Substitutions in a nanobody against a phage head-tail connector protein

The target is a phage gp6-like head-tail connector protein from Enterobacterales: MIPSLEELRIQCRIDSDNTDEDALLELYVSAAREEAEQFLNRRLYDDPVPDDDPTGIVINSSIKLRVMQLVNFWYDNREQPEVVPDFFFNGIRNYRLQPGT

The starting nanobody, numbered sequentially like the target, is: QVQLVESGGGLVQPGRSLRLSCAASGYDSGFRIMAWYRQAPGKQRELVASITLRGITNYADSVKGRFTISRDNGKNTVYLQMNSLKPEDTAVYYCNVGGSSYWGQGTQVTVSS

The two are predicted to dock like this:
Amino acid sequence: MIPSLEELRIQCRIDSDNTDEDALLELYVSAAREEAEQFLNRRLYDDPVPDDDPTGIVINSSIKLRVMQLVNFWYDNREQPEVVPDFFFNGIRNYRLQPGT
Amino acid sequence: QVQLVESGGGLVQPGRSLRLSCAASGYDSGFRIMAWYRQAPGKQRELVASITLRGITNYADSVKGRFTISRDNGKNTVYLQMNSLKPEDTAVYYCNVGGSSYWGQGTQVTVSS
């Protein structure tokens, strides 16, 4: 899955061989990817977009970076689990399907 | 303030089933992710199952195929259906929202002959 657990450990400043919080990181990355999907009105795929979902998007470097940053934000701010900082939306909004008028 | 109330625990024999519920409040909108954790005496708390707002689930290997997580977004409630219970499932079960610092009081599940 993109981003990988190893990449998320690096982002959160967790030692690369310390897997104690991998389950938490998986929970955060699932939520962050779903947040991106809801905002973009598109499903995210690692590669490729399936034929039966032509509005999907492959997770690109810009989306990947913002997912990683959001995971780190939640990791550092556990008292604010439903807060999604503006950098996340601002960094990916150009990929929205049918932006508002 | 986030509040979480677990229910549905009890004492059951191996091979039986229980269904846990957790009512969550304090959010203005739906929860992005809800999860069940458990903690046996003398052990660290472990993630059992999680579910996203759109219904994407994840399970610990030790419970795959036996436990099913579900949610009712209209009631802000998450459930854990626990089938084929084993003595090693004995623990206090906690619900949690979003990997947060907010926890309920827990509900005891005891699987014993």
């Amino acid at each position: 899955m993109i981003p990988s657990l190893e990449e998320l450990r690096i982002q959160c400043r967790i030692d690369s061989d310390n897997t104690d919080e991998d389950a938490l990181l998986e929970l955060y990355v699932s939520a962050a990817r779903e947040e991106a999907e809801q905002f973009l009105n598109r499903r995210l795929y690692d590669d490729p977009v399936p034929d039966d979902d032509p509005t999907g998007i492959v997770i690109n470097s810009s989306i990947k970076l913002r997912v990683m940053q959001l995971v780190n934000f939640w990791y550092d701010n556990r008292e604010q689990p439903e807060v999604v900082p503006d950098f996340f939306f601002n960094g990916i909004r150009n990929y929205r399907l049918q932006p508002g008028t | 303030q986030v509040q979480l109330v677990e229910s549905g625990g009890g004492l059951v024999q191996p091979g039986r089933s229980l269904r846990l519920s957790c009512a969550a409040s304090g959010y203005d909108s739906g929860f992005r992710i809800m999860a069940w954790y458990r903690q046996a005496p003398g052990k660290q708390r472990e993630l059992v199952a999680s579910i996203t707002l759109r219904g994407i689930t994840n399970y610990a290997d030790s419970v795959k195929g036996r436990f099913t997580i579900s949610r009712d977004n209209g009631k802000n409630t998450v459930y854990l259906q626990m089938n084929s219970l084993k003595p090693e499932d004995t623990a206090v079960y906690y619900c949690n929202v979003g990997g947060s610092s907010y926890w309920g009081q827990g509900t005891q599940v005891t699987v014993s002959s």

All structures and binding effects described here are computed predictions, not measurements.

The first candidate changes the binder's serine 50 to methionine in CDR2, and valine 97 to asparagine and glycine 99 to glutamine in CDR3. Ser50 and Val97 graze the target's Leu27 and Pro81 respectively, and the Gly99 backbone hydrogen-bonds to its Tyr28. With these substitutions, predicted binding weakens. No reliable binding arrangement emerges. Crowding by the longer side chains is plausible, but none is tested alone.

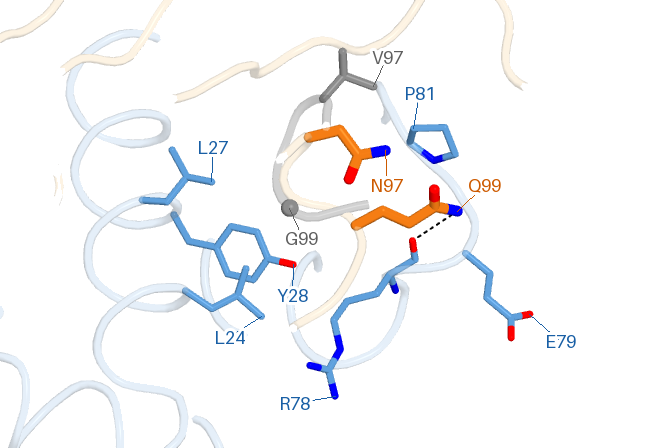
Glycine 99 to glutamine and valine 97 to asparagine near the target's Leu27, Tyr28 and Pro81, with old side chains gray, new ones orange and target residues blue. Each close-up shows one of several predicted models, with close polar atoms joined by dashes; the text follows the consensus of the predictions, so the two can differ.

Next comes isoleucine 56 to glutamine in CDR2, where the isoleucine only brushes the target's Glu34. With glutamine in place, the binder is predicted to outbind the starting design, and this becomes the best design so far. Gln56 lightly touches the target's Ser30, and the binder's Tyr27 gains contact with target Pro81. A polar residue may suit this exposed edge, though the contacts explain little.

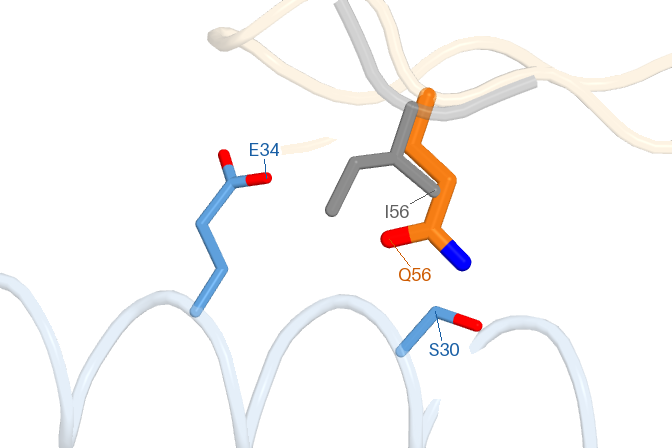
Isoleucine 56 to glutamine beside the target's Ser30 and Glu34.

The third candidate combines tyrosine 27 to phenylalanine in CDR1 with glycine 98 to histidine in CDR3. Tyr27 rests against the target's Pro81 and Glu82, while Gly98 skims its Leu27, Tyr28 and Pro81. The computed verdict is strongly detrimental. The complex is too uncertain to read contacts from. A ring may not fit where the glycine was, although the lost hydroxyl could also matter.

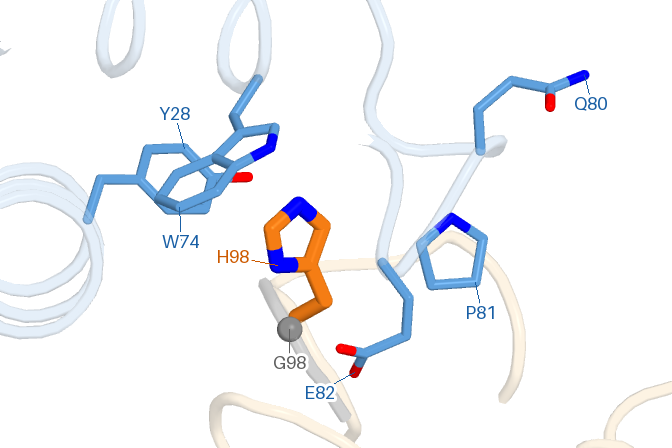
Glycine 98 to histidine among the target's Tyr28, Trp74 and Pro81.

The fourth changes arginine 32 to lysine and alanine 35 to lysine in CDR1, and asparagine 58 to tyrosine in CDR2. Arg32 lies against the target's Trp74, forms salt bridges with its Glu35 and Glu82, and makes backbone hydrogen bonds with Glu82. Ala35 and Asn58 just reach target Leu27 and Glu26 respectively. Together, the changes sharply decrease predicted affinity, leaving the binder's placement unresolved. Lysine keeps the charge but lacks arginine's flat, branched tip, which may be needed here; either bulkier companion could also be responsible.

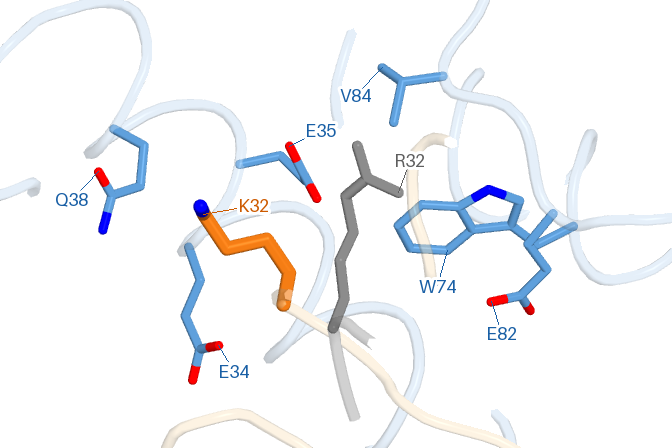
Arginine 32 to lysine near the target's Glu35, Trp74 and Glu82.

Then comes arginine 54 to tyrosine in CDR2. The arginine contacts the target's Glu34, hydrogen-bonds to it through the backbone and pairs with Glu37, but sits near the like-charged target Arg43. Introduced into the best design so far, the substitution loosens modelled binding. Tyr54 lies along target Glu34, Glu35 and Gln38 and hydrogen-bonds to Glu35. However, the Glu37 salt bridge goes, as do the bonds from the binder's Arg32 side chain and Leu53 backbone to Glu82 and Glu34 respectively, namely a salt bridge and a hydrogen bond. These losses probably outweigh the gains.

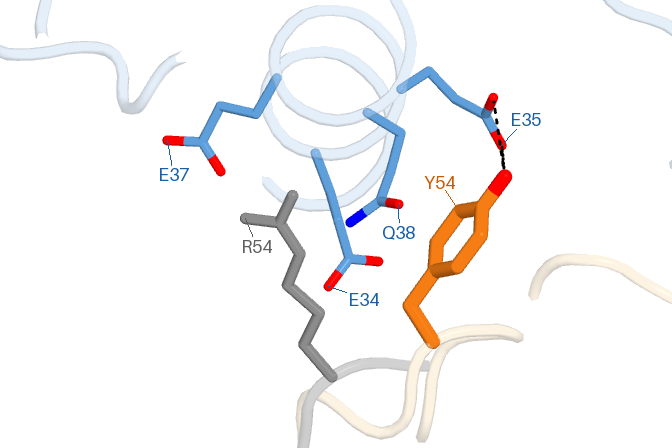
Arginine 54 to tyrosine beside the target's Glu34, Glu35, Glu37 and Gln38.

The sixth candidate changes glycine 98 to tyrosine and serine 100 to valine, both in CDR3. Gly98 lies lightly against the target's Leu27, Tyr28 and Pro81, and Ser100 sits against Pro81. With this pair, predicted binding weakens greatly, and no dependable complex forms. As with histidine, a ring at 98 may be too big, but the valine's share is unknown.

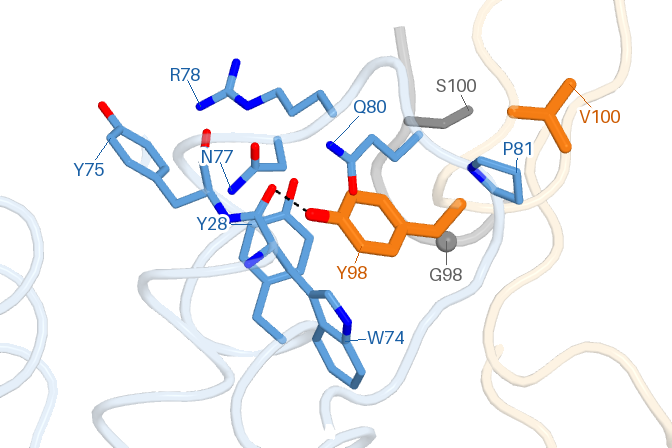
Glycine 98 to tyrosine and serine 100 to valine near the target's Tyr28, Trp74 and Pro81.

The seventh pairs arginine 32 to phenylalanine with serine 100 to tyrosine. These residues contact the target's Glu35, Trp74 and Glu82, and its Pro81, respectively. With both in place, the binder appears in the model to fall far behind the best design so far. Its position is uncertain. Phenylalanine cannot form salt bridges, and tyrosine may overfill the serine's space; either could suffice.

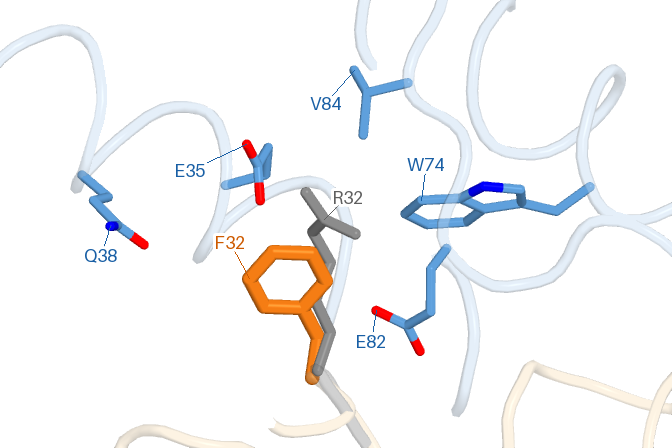
Arginine 32 to phenylalanine, laid onto the earlier design's pose, near the target's Glu35, Trp74 and Glu82.

The eighth changes asparagine 58 to serine, glycine 98 to glutamine and tyrosine 102 to isoleucine. The first two make only glancing contacts, while Tyr102 in CDR3 covers the target's Glu79 and Pro81 and hydrogen-bonds to the Glu79 backbone. The predicted verdict is heavily unfavorable, with no trustworthy arrangement. Enlarging Gly98 is again a suspect, as is losing the ring at 102.

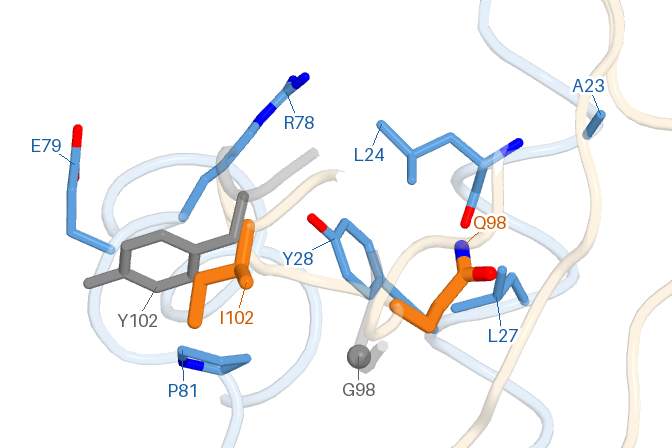
Tyrosine 102 to isoleucine and glycine 98 to glutamine, laid onto the earlier design's pose, near the target's Tyr28, Glu79 and Pro81.

The ninth combines isoleucine 33 to methionine, arginine 54 to tyrosine and tyrosine 102 to phenylalanine. Ile33 in CDR1 touches the target's Leu27 and Ala31, Arg54 engages its Glu34 and Glu37, and Tyr102 its Glu79 and Pro81. Within the binder, these changes increase predicted affinity, and all are carried forward. Met33 keeps the isoleucine's contacts and extends to target Tyr28 and Trp74, as a flexible nonpolar chain can. Tyr54 lies against Glu34 and Gln38, and Phe102 still covers Glu79 and Pro81 without the hydrogen bond. Since Tyr54 alone was unfavorable, the gain probably comes from the other substitutions or from the combination.

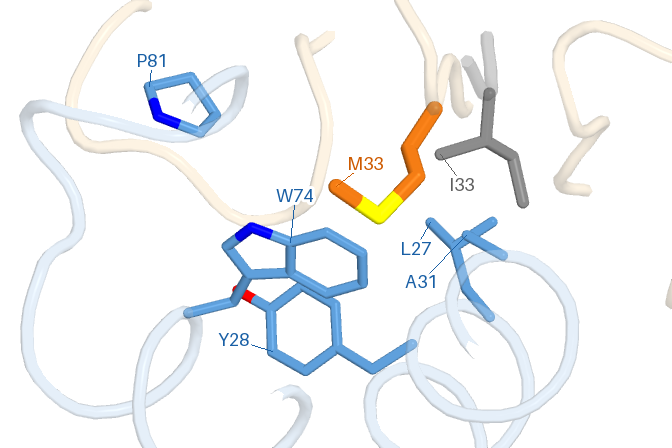
Isoleucine 33 to methionine among the target's Leu27, Tyr28, Ala31 and Trp74.

The tenth changes serine 29 to glycine and glycine 30 to serine in CDR1. Ser29 has no lasting contact, and Gly30 only grazes the target's Glu82. Built into the best design so far, the swap tightens predicted binding and is kept. The new residues touch no more than the old, but the binder's Arg32 settles against target Glu35 and Glu82, and Gly99 replaces Gly98 in hydrogen-bonding to target Tyr28. Moving the glycine may let the loop present Arg32 better.

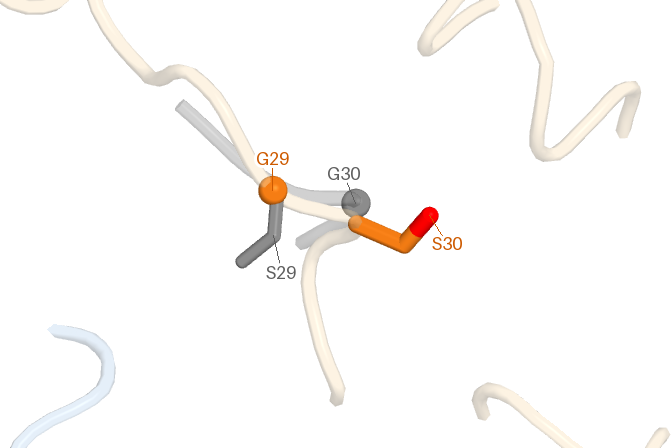
Glycine 30 to serine and serine 29 to glycine, with no target residue close enough to be drawn.

Next is phenylalanine 102 to histidine, replacing the ring that covers the target's Glu79 and Pro81. With histidine, computed binding weakens markedly. His102 leaves Pro81 and scarcely reaches Glu79, and CDR1 contacts rearrange, with the binder's Arg32 losing target Trp74. Tyrosine and phenylalanine both cover this spot, so the smaller, more polar ring is probably a poor partner for the proline.

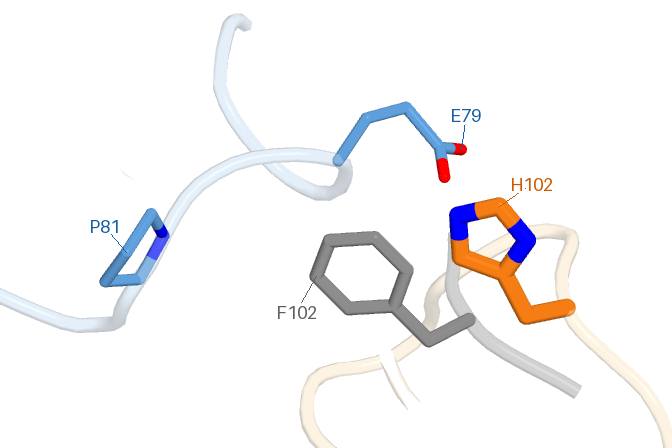
Phenylalanine 102 to histidine beside the target's Glu79 and Pro81.

The twelfth candidate is serine 100 to arginine, where the serine nestles against the target's Pro81. With arginine in place, the binder is expected to badly underperform the best design so far. No convincing complex results. This single change suggests little tolerance for bulk here, consistent with the earlier valine and tyrosine candidates, although charge may contribute.

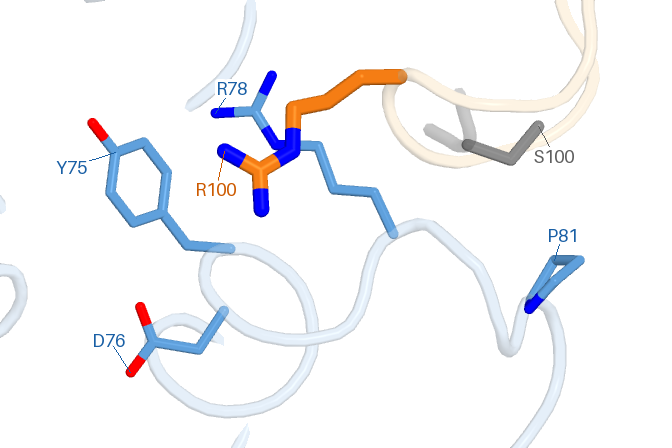
Serine 100 to arginine, laid onto the earlier design's pose, near the target's Asp76, Arg78 and Pro81.

The thirteenth changes methionine 33 to isoleucine, glutamine 56 to valine and phenylalanine 102 to tyrosine. Met33 contacts the target's Leu27, Tyr28, Ala31 and Trp74, Gln56 brushes its Glu34, and Phe102 covers its Glu79 and Pro81. The modelled verdict is severely detrimental, and the binder finds no settled position. The candidate undoes substitutions from an earlier gain and makes 56 nonpolar again, so the cause cannot be separated.

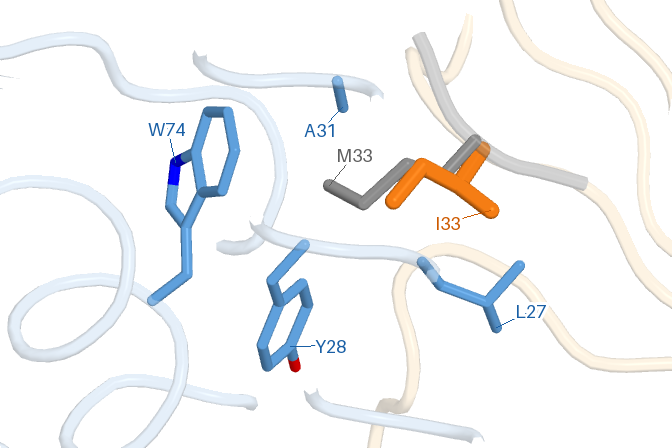
Methionine 33 to isoleucine among the target's Leu27, Tyr28, Ala31 and Trp74.

Then comes leucine 53 to isoleucine in CDR2, where the leucine's backbone hydrogen-bonds to the target's Glu34. This change greatly decreases the binder's predicted affinity. Ile53 makes no persistent contact, the neighboring Tyr54 also loses its backbone bond to Glu34, and Thr52 leaves target Ser30. Branching next to the backbone probably distorts the turn that holds the glutamate.

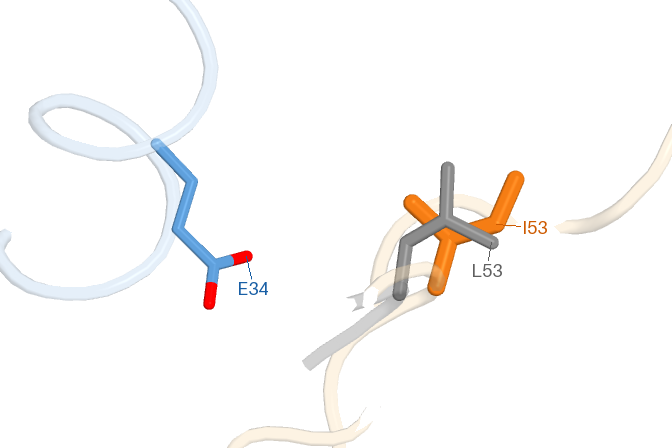
Leucine 53 to isoleucine beside the target's Glu34.

The fifteenth candidate is tyrosine 54 to aspartate. The tyrosine lies against the target's Glu34 and Gln38, with a backbone hydrogen bond to Glu34. Placed in the best design so far, aspartate loosens predicted binding drastically, and the complex becomes indeterminate. Unlike arginine or tyrosine, it brings a negative charge to a helix rich in glutamates, so repulsion is a likely reason.

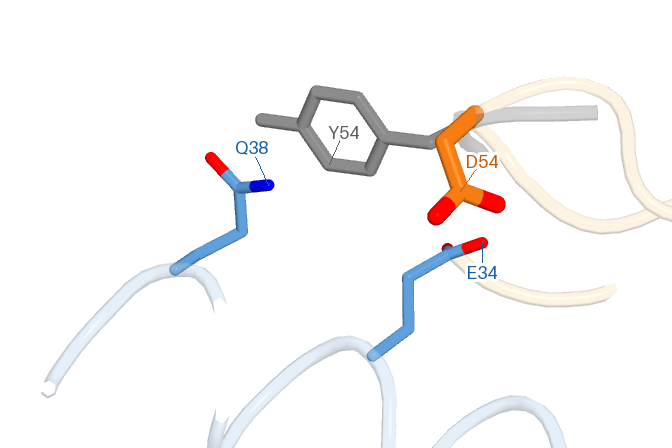
Tyrosine 54 to aspartate, laid onto the earlier design's pose, near the target's Glu34 and Gln38.

The sixteenth combines threonine 52 to serine in CDR2 with phenylalanine 102 to methionine. Thr52 touches the target's Ser30 and hydrogen-bonds to its Glu34, while Phe102 covers its Glu79 and Pro81. With this pair, predicted binding weakens steeply. Ser52 keeps the hydrogen bond but loses Ser30, and Met102 only skims target Arg78 and Glu79. CDR1 shifts much as it did with His102, which points to the lost ring, though the missing threonine methyl may contribute.

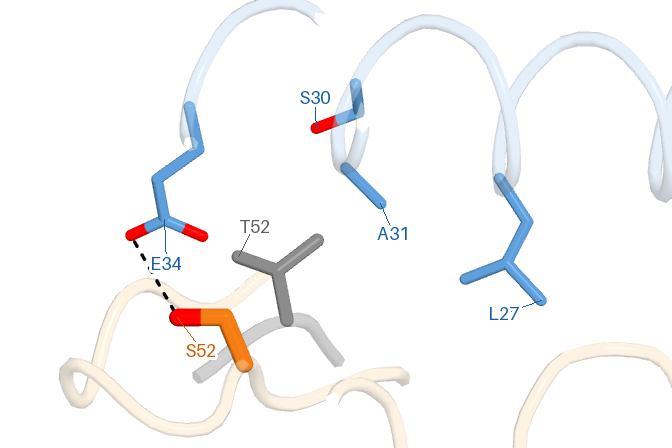
Threonine 52 to serine near the target's Ser30, Ala31 and Glu34.

The best design overall is the tenth candidate, carrying Gly29, Ser30, Met33, Tyr54, Gln56 and Phe102. It has a confidently modelled interface and is predicted to bind far better than the start.

Its sequence is: QVQLVESGGGLVQPGRSLRLSCAASGYDGSFRMMAWYRQAPGKQRELVASITLYGQTNYADSVKGRFTISRDNGKNTVYLQMNSLKPEDTAVYYCNVGGSSFWGQGTQVTVSS

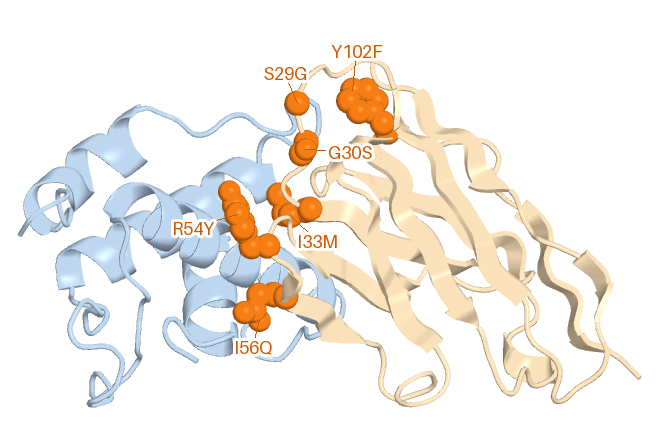
The whole final complex, with the target pale blue, the binder pale orange and the side chains that differ from the start as orange spheres.

The predictions favor a binder that spans the target's helical face and the loop from Arg78 to Glu82. In CDR1, they favor arginine at 32 between target Glu35 and Glu82, and a flexible nonpolar residue at 33 reaching target Leu27, Tyr28, Ala31 and Trp74, though neither was varied alone. Gly29 with Ser30 appears to help indirectly. In CDR2, Thr52 and the backbone of Leu53 and Tyr54 hold target Glu34, with polar Gln56 at the edge. Tyrosine at 54 is favored only alongside other changes, and isoleucine at 53 and aspartate at 54 are best avoided. In CDR3, the predictions favor small residues from 98 to 100, the Ser101 backbone bonded to target Arg78, and a phenyl ring at 102 over target Glu79 and Pro81. They disfavor bulk in that short stretch and smaller or nonaromatic replacements for the ring.